Biochemist: Our target is a RimI-like ribosomal protein S18 acetylase from Alphaproteobacteria: MINIRPVKSADIEALYAVSLLTGFEGRDASHLYDDPKMMGHIYAAPYAVLEPQLALVIEDSQGIAGFAVGVIDTKEWEDRLEREWWPQLRLRYADPPEASRDVWTPDERRASMIHHPTRTPAGVVGKYPAHLHLKISPRIQGGGFGSKLFDKWRSIAVQQGAKGIHVGVNRANTRAIRFWGRLGFGELTIEGAAKARTVWMGNSTS

The starting binder is a nanobody, numbered sequentially along its chain: QVQLQESGGGLVQPGGSLRLSCAASGTNLDLTPVGWYRQAPGKERELVASIIIGDILLYAESVEGRFTISRDNVKNTLYLQMNSLKPEDTAMYYCRDFTTESWGQGTQVTVSS

Computed backbone of the complex, before any changes:
């Protein structure tokens, strides 16, 4: 039986595991990272800890099989991460030298994000201030559960005042782009975006 | 409504030890990232140790191996065990609840011969 529910503190370890299992264009990233917690530190745990009211898990008889996490105000969130989240991680992860960028490991690329986080473009957050990250474990992929999880998350986000929702998708991840498109997200035209690795997509909540 | 109250500071000789405590009310320290900052005279506050989710303990390089952060969920209290203290550890030490963005009032640690 598949169940969608709010996150609990006991779920956090599972969110790290799902983040790793889905961290390479939706596929298992465990072979890429020396530290298995790198992806979860960035894309799951801060939301589950700091914004649990917008954090959902999907579970089956084997346990946590996916999550949807996010916020209604991305600009405020990025400021909060700089105050309350990134400083803690900077204690553990060294800032890799920019001069060695060409040979950074995947772990070093994530460490650089922790030390020098990029802000979401104003053209995105102005119209679509909310955002989410949604991951479905391979064992339940293909069953329509991603859309069910999104519908539940969106309902809660709208109830909390979300005015528009964006997602950032790797340009190479055509499956994810199609998934979000089917859910009513449209690709956003942002100055310089055609050269960027991230495709921004938006969905109005009206 | 969240209150954090530090204690345990004092004057100690180099090489000595102190244990700081931070008693919390209005928040559950077990469910939130928590940490210790310090502020030396004329400097900005710096994070020296934190507990991020479960048993993930994080330390500044300058204190690693000498300081140990821990918490007692029954007493709702955060601790910092400070060993092998050096004059450069002299600072006001503050407890932080990262979820509520709350600070305590601080406790002074002075390492001097």
């Amino acid at each position: 039986m598949i169940n969608i529910r709010p996150v609990k503190s006991a779920d956090i370890e599972a969110l790290y595991a799902v983040s790793l299992l889905t961290g390479f264009e939706g596929r298992d990233a465990s072979h890429l990272y020396d530290d298995p917690k790198m992806m979860g530190h960035i894309y799951a745990a801060p939301y589950a800890v700091l914004e649990p009211q917008l954090a959902l898990v999907i579970e089956d008889s084997q346990g946590i099989a996916g999550f949807a996490v996010g916020v209604i105000d991305t600009k405020e969130w990025e400021d909060r991460l700089e105050r309350e989240w990134w400083p803690q991680l900077r204690l553990r992860y060294a800032d890799p030298p920019e001069a060695s960028r060409d040979v950074w490991t995947p772990d070093e690329r994530r460490a650089s994000m922790i030390h020098h986080p990029t802000r979401t473009p104003a053209g995105v957050v102005g119209k679509y201030p909310a955002h989410l990250h949604l991951k479905i474990s391979p064992r339940i992929q293909g069953g329509g559960f991603g859309s069910k999880l999104f519908d539940k998350w969106r309902s809660i986000a709208v109830q909390q005042g979300a005015k528009g929702i964006h997602v950032g998708v790797n340009r190479a991840n055509t499956r994810a782009i199609r998934f979000w498109g089917r859910l009513g997200f449209g690709e956003l035209t942002i100055e310089g975006a055609a050269k960027a690795r991230t495709v921004w997509m938006g969905n109005s909540t009206s | 409504q969240v209150q954090l109250q530090e204690s345990g500071g004092g004057l100690v000789q180099p090489g000595g030890s102190l244990r700081l405590s931070c008693a919390a009310s209005g928040t559950n320290l077990d469910l939130t990232p928590v940490g210790w900052y310090r502020q030396a005279p004329g400097k900005e506050r710096e994070l020296v140790a934190s507990i991020i989710i479960g048993d993930i303990l994080l330390y500044a390089e300058s204190v690693e191996g000498r300081f140990t952060i821990s918490r007692d969920n029954v007493k709702n209290t955060l601790y910092l065990q400070m060993n092998s203290l050096k004059p450069e550890d002299t600072a006001m030490y503050y407890c932080r609840d990262f979820t509520t963005e709350s600070w305590g009032q601080g406790t002074q640690v002075t390492v001097s011969s």

How does it sit?

Structural biologist: Against a helical surface. Its CDR2 and framework Leu47 cover the region around target Gln88, while CDR3 meets target Arg80, Arg83 and Glu84. Structures and binding outcomes here are all predictions from modelling, not measurements.

Biochemist: Binder Ile52, in CDR2, rests against target Trp85 and Gln88. What does p.Ile52Leu do to predicted binding?

Structural biologist: It weakens it greatly, leaving no reliable pose. Leucine is equally hydrophobic but branches farther from the backbone, so shape probably matters here.

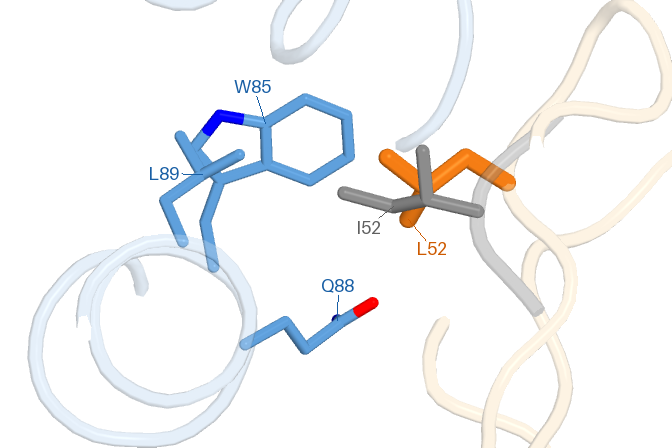
The p.Ile52Leu site, with the old side chain gray, the new one orange and target Trp85, Gln88 and Leu89 blue. The close-ups each come from a single predicted structure, whose polar contacts are dashed; the discussion ignores those that don't recur across predictions.

Biochemist: Neighbouring Ile53 contacts target Ile12 and Val49. Tell me whether p.Ile53Gly affects binding.

Structural biologist: It seems to: predicted binding weakens, and the placement becomes uncertain. Glycine presumably leaves that hydrophobic patch uncovered and loosens the loop.

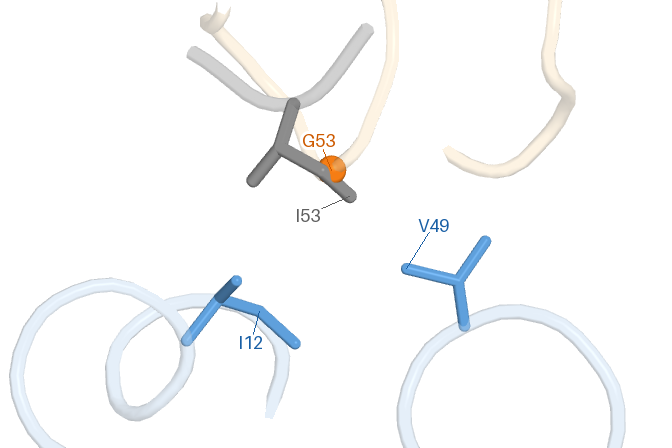
The p.Ile53Gly site with target Ile12 and Val49.

Biochemist: CDR2's Ile56 lies against target Lys37. How does p.Ile56Asp alter recognition?

Structural biologist: Predicted recognition worsens sharply, with no dependable pose. A carboxylate could suit lysine, so the contacts don't explain this mutant's result.

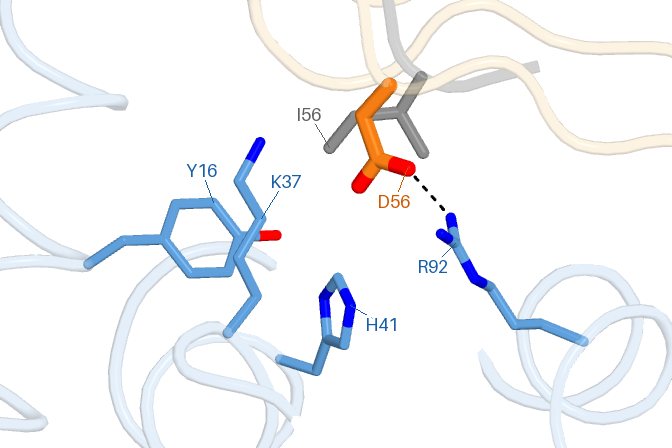
The p.Ile56Asp site with target Tyr16, Lys37, His41 and Arg92.

Biochemist: Pro33, in CDR1, touches target Val49. Can p.Pro33Asn out-bind the current lead, our starting design?

Structural biologist: No, it is predicted to fall far short, and no pose is convincing. Asparagine is polar and more flexible, probably a poorer partner for valine.

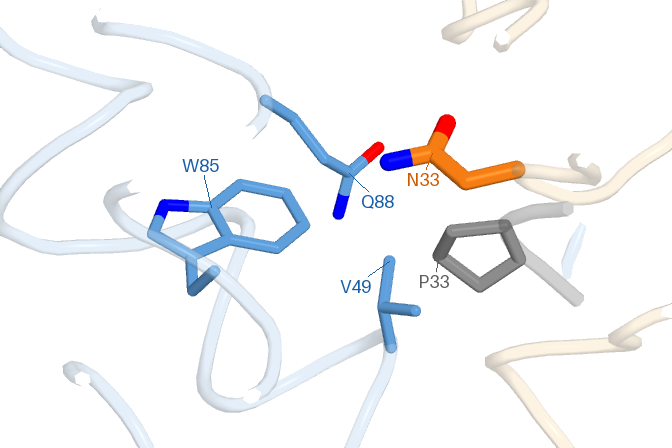
The p.Pro33Asn site with target Val49, Trp85 and Gln88.

Biochemist: CDR3's Phe98 leans on target Glu84 and Gln88. Would switching to p.Phe98Tyr improve our hit?

Structural biologist: No, the model predicts a large setback and cannot place it confidently. The added hydroxyl may lack room or a hydrogen-bonding partner.

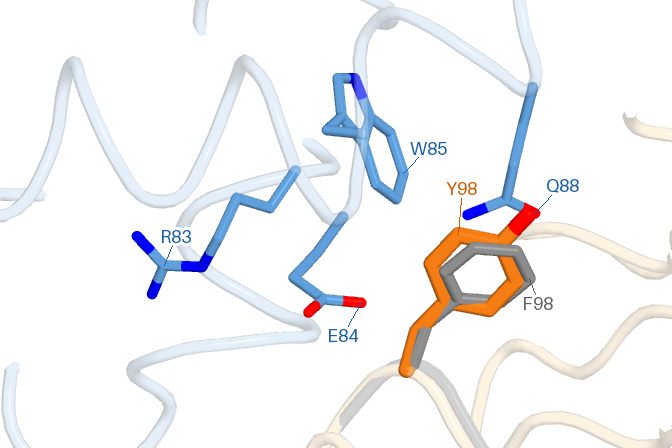
The p.Phe98Tyr mutant overlaid on the earlier pose, with target Arg83, Glu84, Trp85 and Gln88.

Biochemist: Ser50, in CDR2, contacts target Gln88 and hydrogen-bonds to it. Is it correct to say p.Ser50Arg outperforms the current lead?

Structural biologist: No, it underperforms badly in the prediction, without a trustworthy pose. Arginine probably crowds a space that suits a small polar group.

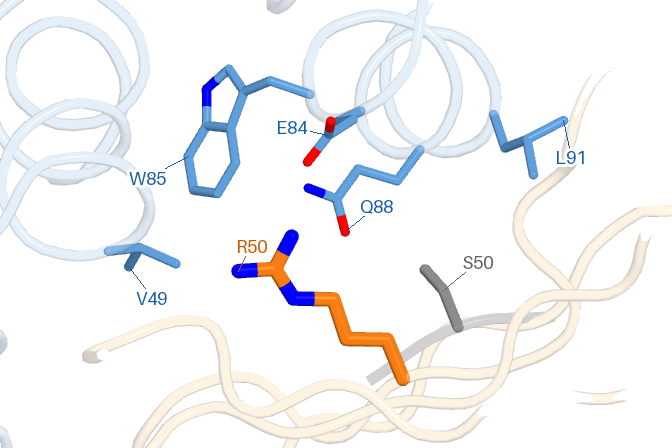
The p.Ser50Arg site with target Val49, Glu84, Trp85, Gln88 and Leu91.

Biochemist: Back to Phe98, against target Glu84 and Gln88. What does p.Phe98Trp do to binding?

Structural biologist: It should weaken it greatly, and the pose is unresolved. Tryptophan stays aromatic, but its double ring may not fit.

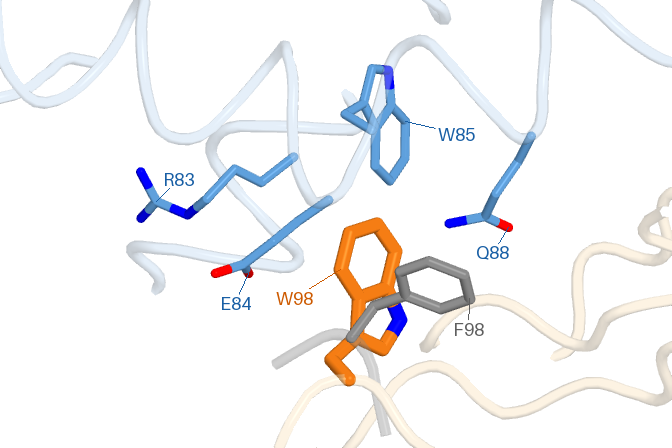
The p.Phe98Trp site with target Arg83, Glu84, Trp85 and Gln88.

Biochemist: Tell me whether p.Ile53Leu, where isoleucine meets target Ile12 and Val49, affects binding.

Structural biologist: It seems to: computed binding drops steeply, with no secure placement. Taken with glycine, this suggests the site needs isoleucine's shape as well as its hydrophobic bulk.

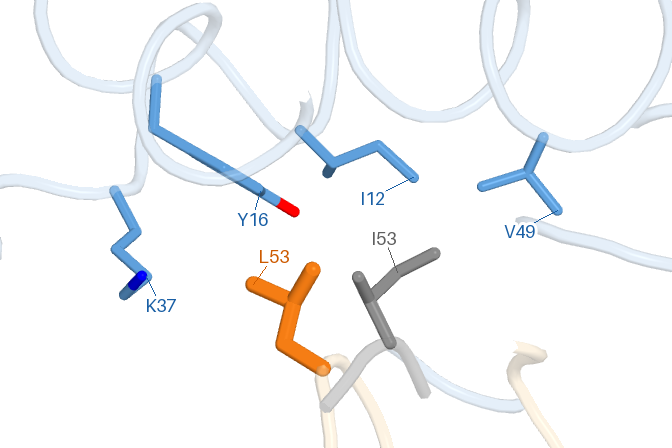
The p.Ile53Leu site with target Ile12, Tyr16, Lys37 and Val49.

Biochemist: How does p.Phe98Leu, replacing the ring on target Glu84 and Gln88, alter recognition?

Structural biologist: Modelled recognition gets much worse, and no clear pose emerges. Smaller fares poorly just as larger does, suggesting a close fit around the flat phenyl ring.

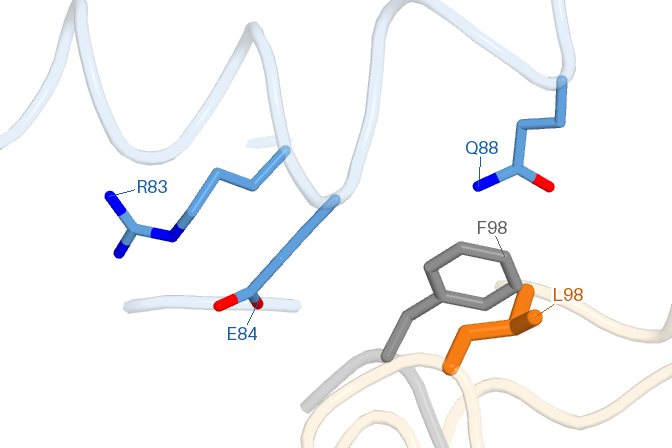
The p.Phe98Leu site with target Arg83, Glu84 and Gln88.

Biochemist: CDR3's Thr99 hydrogen-bonds through its backbone to target Arg80. Can p.Thr99Ala out-bind the current lead?

Structural biologist: Yes, by a wide predicted margin, and it becomes the current lead. The backbone bond needs no particular side chain and survives, while binder Glu101 gains a salt bridge to target Arg80. Trimming threonine may let the loop settle more comfortably.

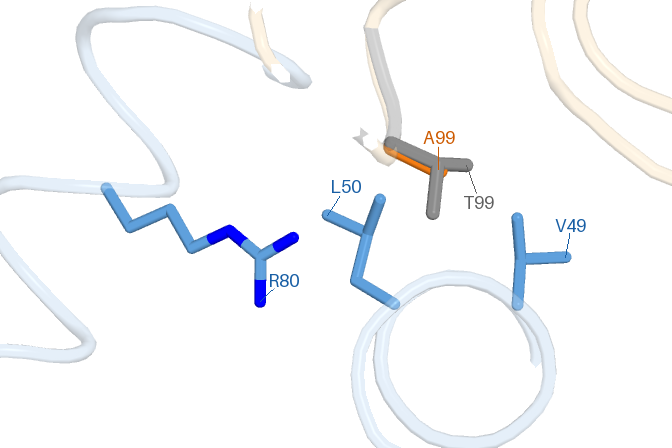
The p.Thr99Ala site with target Val49, Leu50 and Arg80.

Biochemist: With Ala99 in place, Ile56 still rests on target Lys37. Would adding p.Ile56Leu improve our hit?

Structural biologist: No, it's a predicted setback. Leucine leaves Lys37 and only grazes target His41, while binder Ile53 loses target Val49. The altered branching may shift CDR2.

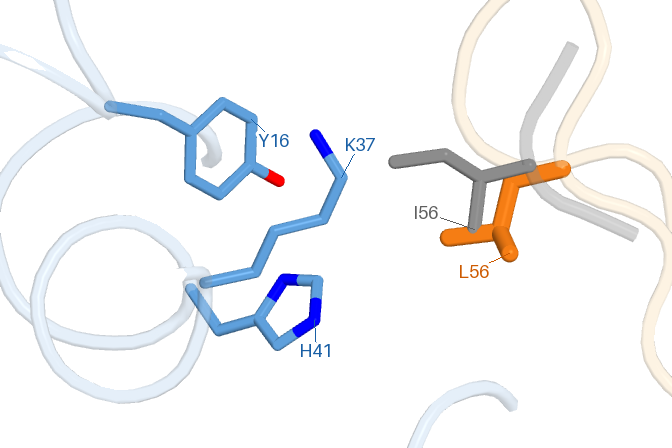
The p.Ile56Leu site with target Tyr16, Lys37 and His41.

Biochemist: Ile52 now contacts target Leu89 as well as Trp85 and Gln88. Is it correct to say p.Ile52Thr outperforms the current lead?

Structural biologist: No, it is expected to do far worse, and its placement is unreliable. Threonine keeps the branching but is smaller and polar. Given the leucine result, both shape and hydrophobicity seem necessary.

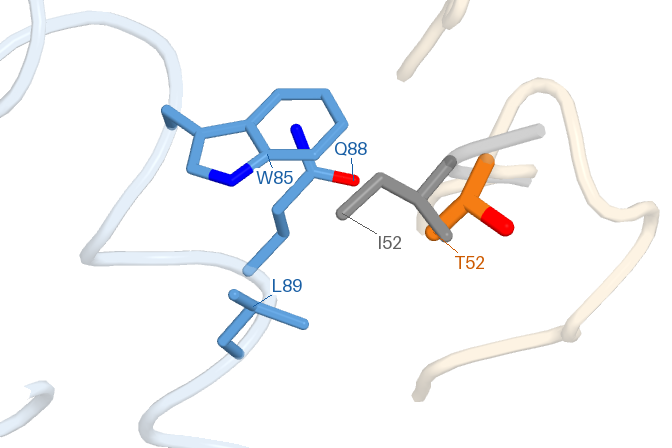
The p.Ile52Thr site with target Trp85, Gln88 and Leu89.

Biochemist: CDR2's Leu58 sits against target Gln88, Leu91 and Arg92. What does p.Leu58Met do to binding?

Structural biologist: It weakens predicted binding substantially. Methionine keeps Leu91 and Arg92 but loses Gln88, perhaps because an unbranched chain fills the space differently.

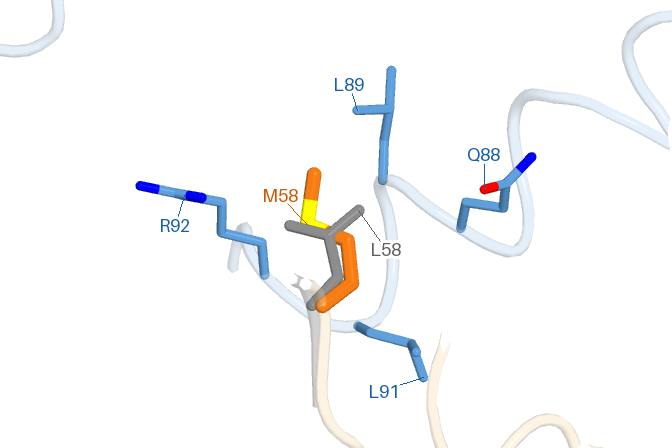
The p.Leu58Met site with target Gln88, Leu89, Leu91 and Arg92.

Biochemist: Tell me whether p.Leu58Ile, facing those same target residues, affects binding.

Structural biologist: It seems to: modelled binding is much weaker. Isoleucine also holds Leu91 and Arg92 and misses Gln88, so leucine's forked tip is probably what reaches it.

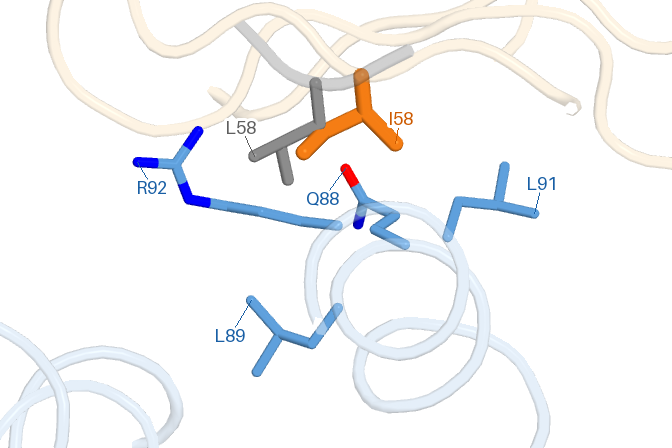
The p.Leu58Ile site with target Gln88, Leu89, Leu91 and Arg92.

Biochemist: Return to Ile56, on target Lys37. How does p.Ile56Asp alter recognition with Ala99 present?

Structural biologist: Predicted recognition improves, making this mutant the current lead. Aspartate forms salt bridges with target Lys37 and Arg92, probably outweighing the loss of binder Glu101's bridge to target Arg80. The same mutation fared poorly with Thr99, so its benefit seems to depend on the background, for reasons the contacts don't reveal.

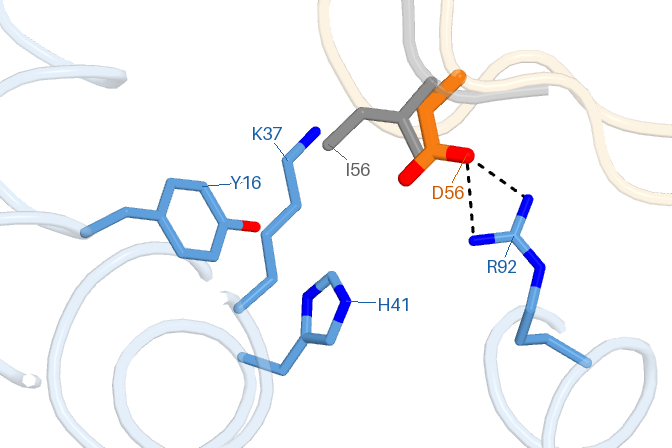
The p.Ile56Asp site with target Tyr16, Lys37, His41 and Arg92.

Biochemist: We now carry Ala99 and Asp56, and Phe98 still meets target Glu84 and Gln88. Can p.Phe98His out-bind the current lead?

Structural biologist: No, it falls far short in the model. Histidine keeps both contacts and adds a hydrogen bond to Glu84. Binder Leu31 reaches target Ser9, and Glu101 regains its bridge to target Arg80. However, binder Leu47 loses target Pro87, and binder Leu57 loses a backbone hydrogen bond to target Arg92. The smaller, polar ring may shift the nanobody, with the new contacts failing to compensate.

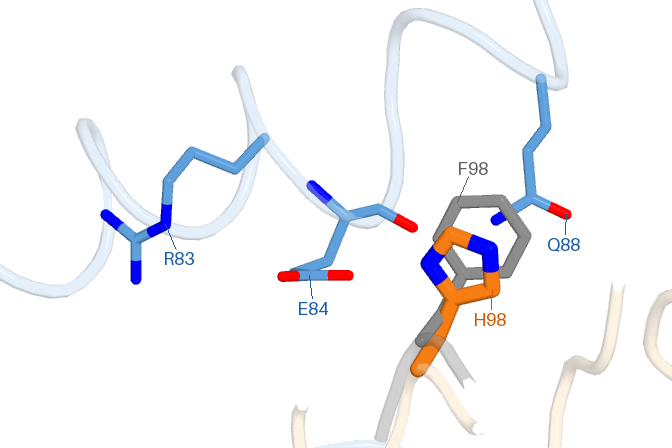
The p.Phe98His site with target Arg83, Glu84 and Gln88.

Biochemist: CDR3's Arg96 forms a salt bridge with target Glu84. Would switching to p.Arg96Lys improve our hit?

Structural biologist: Yes, it's a predicted improvement and becomes the current lead. Lysine keeps the same bridge, so the contacts don't explain the gain, though its smaller charged tip may fit more easily.

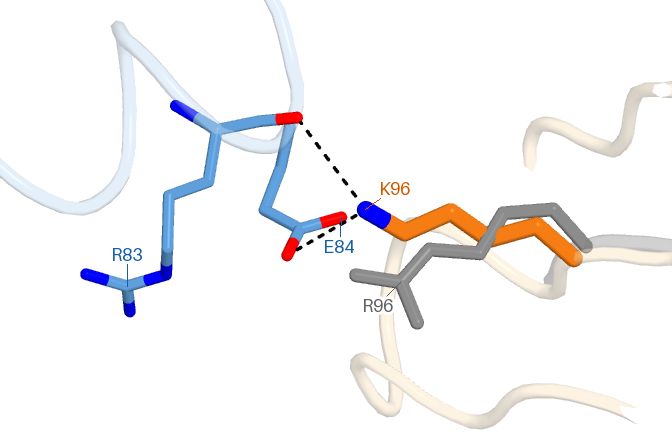
The p.Arg96Lys site with target Arg83 and Glu84.

Biochemist: In this lead, Pro33 still touches target Val49. Is it correct to say adding p.Pro33Asn outperforms it?

Structural biologist: No, predicted binding is far poorer, again without a credible pose. Asparagine fares badly in both backgrounds, suggesting that proline's rigidity or nonpolar ring matters.

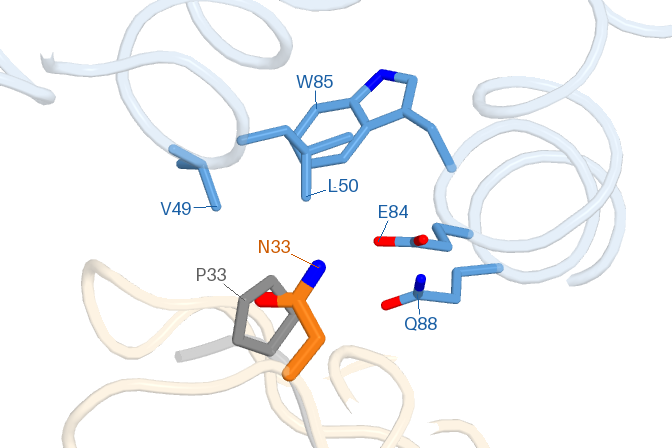
The p.Pro33Asn site with target Val49, Leu50, Glu84, Trp85 and Gln88.

Biochemist: Which design comes out best overall?

Structural biologist: The one combining p.Ile56Asp, p.Arg96Lys and p.Thr99Ala. It has a confidently modelled interface and far better predicted binding than the start. Its sequence is: QVQLQESGGGLVQPGGSLRLSCAASGTNLDLTPVGWYRQAPGKERELVASIIIGDDLLYAESVEGRFTISRDNVKNTLYLQMNSLKPEDTAMYYCKDFATESWGQGTQVTVSS

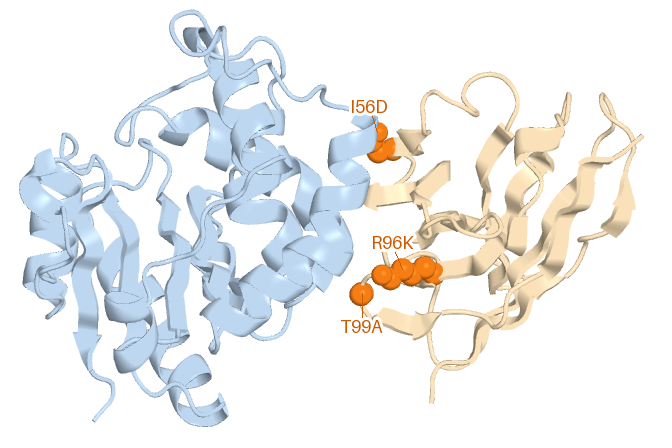
The final complex, with the target pale blue, the binder pale orange and side chains differing from the start as orange spheres.

Biochemist: So what does this target want from a binder?

Structural biologist: The predictions favor a closely fitted, mostly nonpolar centre. Around target Gln88, that means binder Ile52, Leu58 and Phe98, with a small hydrogen-bonding Ser50. Framework Leu47 also contacts this region, though it is untested. Binder Pro33 covers target Val49, and Ile53 ends up against target Ile12, Tyr16 and Trp85.

Around that centre, they favor complementary charges: binder Lys96 for target Glu84 and, with Ala99 present, Asp56 for target Lys37 and Arg92. In the best design, binder Glu101 bridges target Arg80 and Arg83, despite lying near Glu84's like charge. Position 99 bonds through its backbone and does better as a small alanine.

They argue against bulk at binder position 50, polar replacements at 33 and 52, and any tested substitute for Phe98. Even exchanging leucine and isoleucine at 52, 53 or 58 is predicted to cost heavily, so preserve side-chain shape as well as chemistry.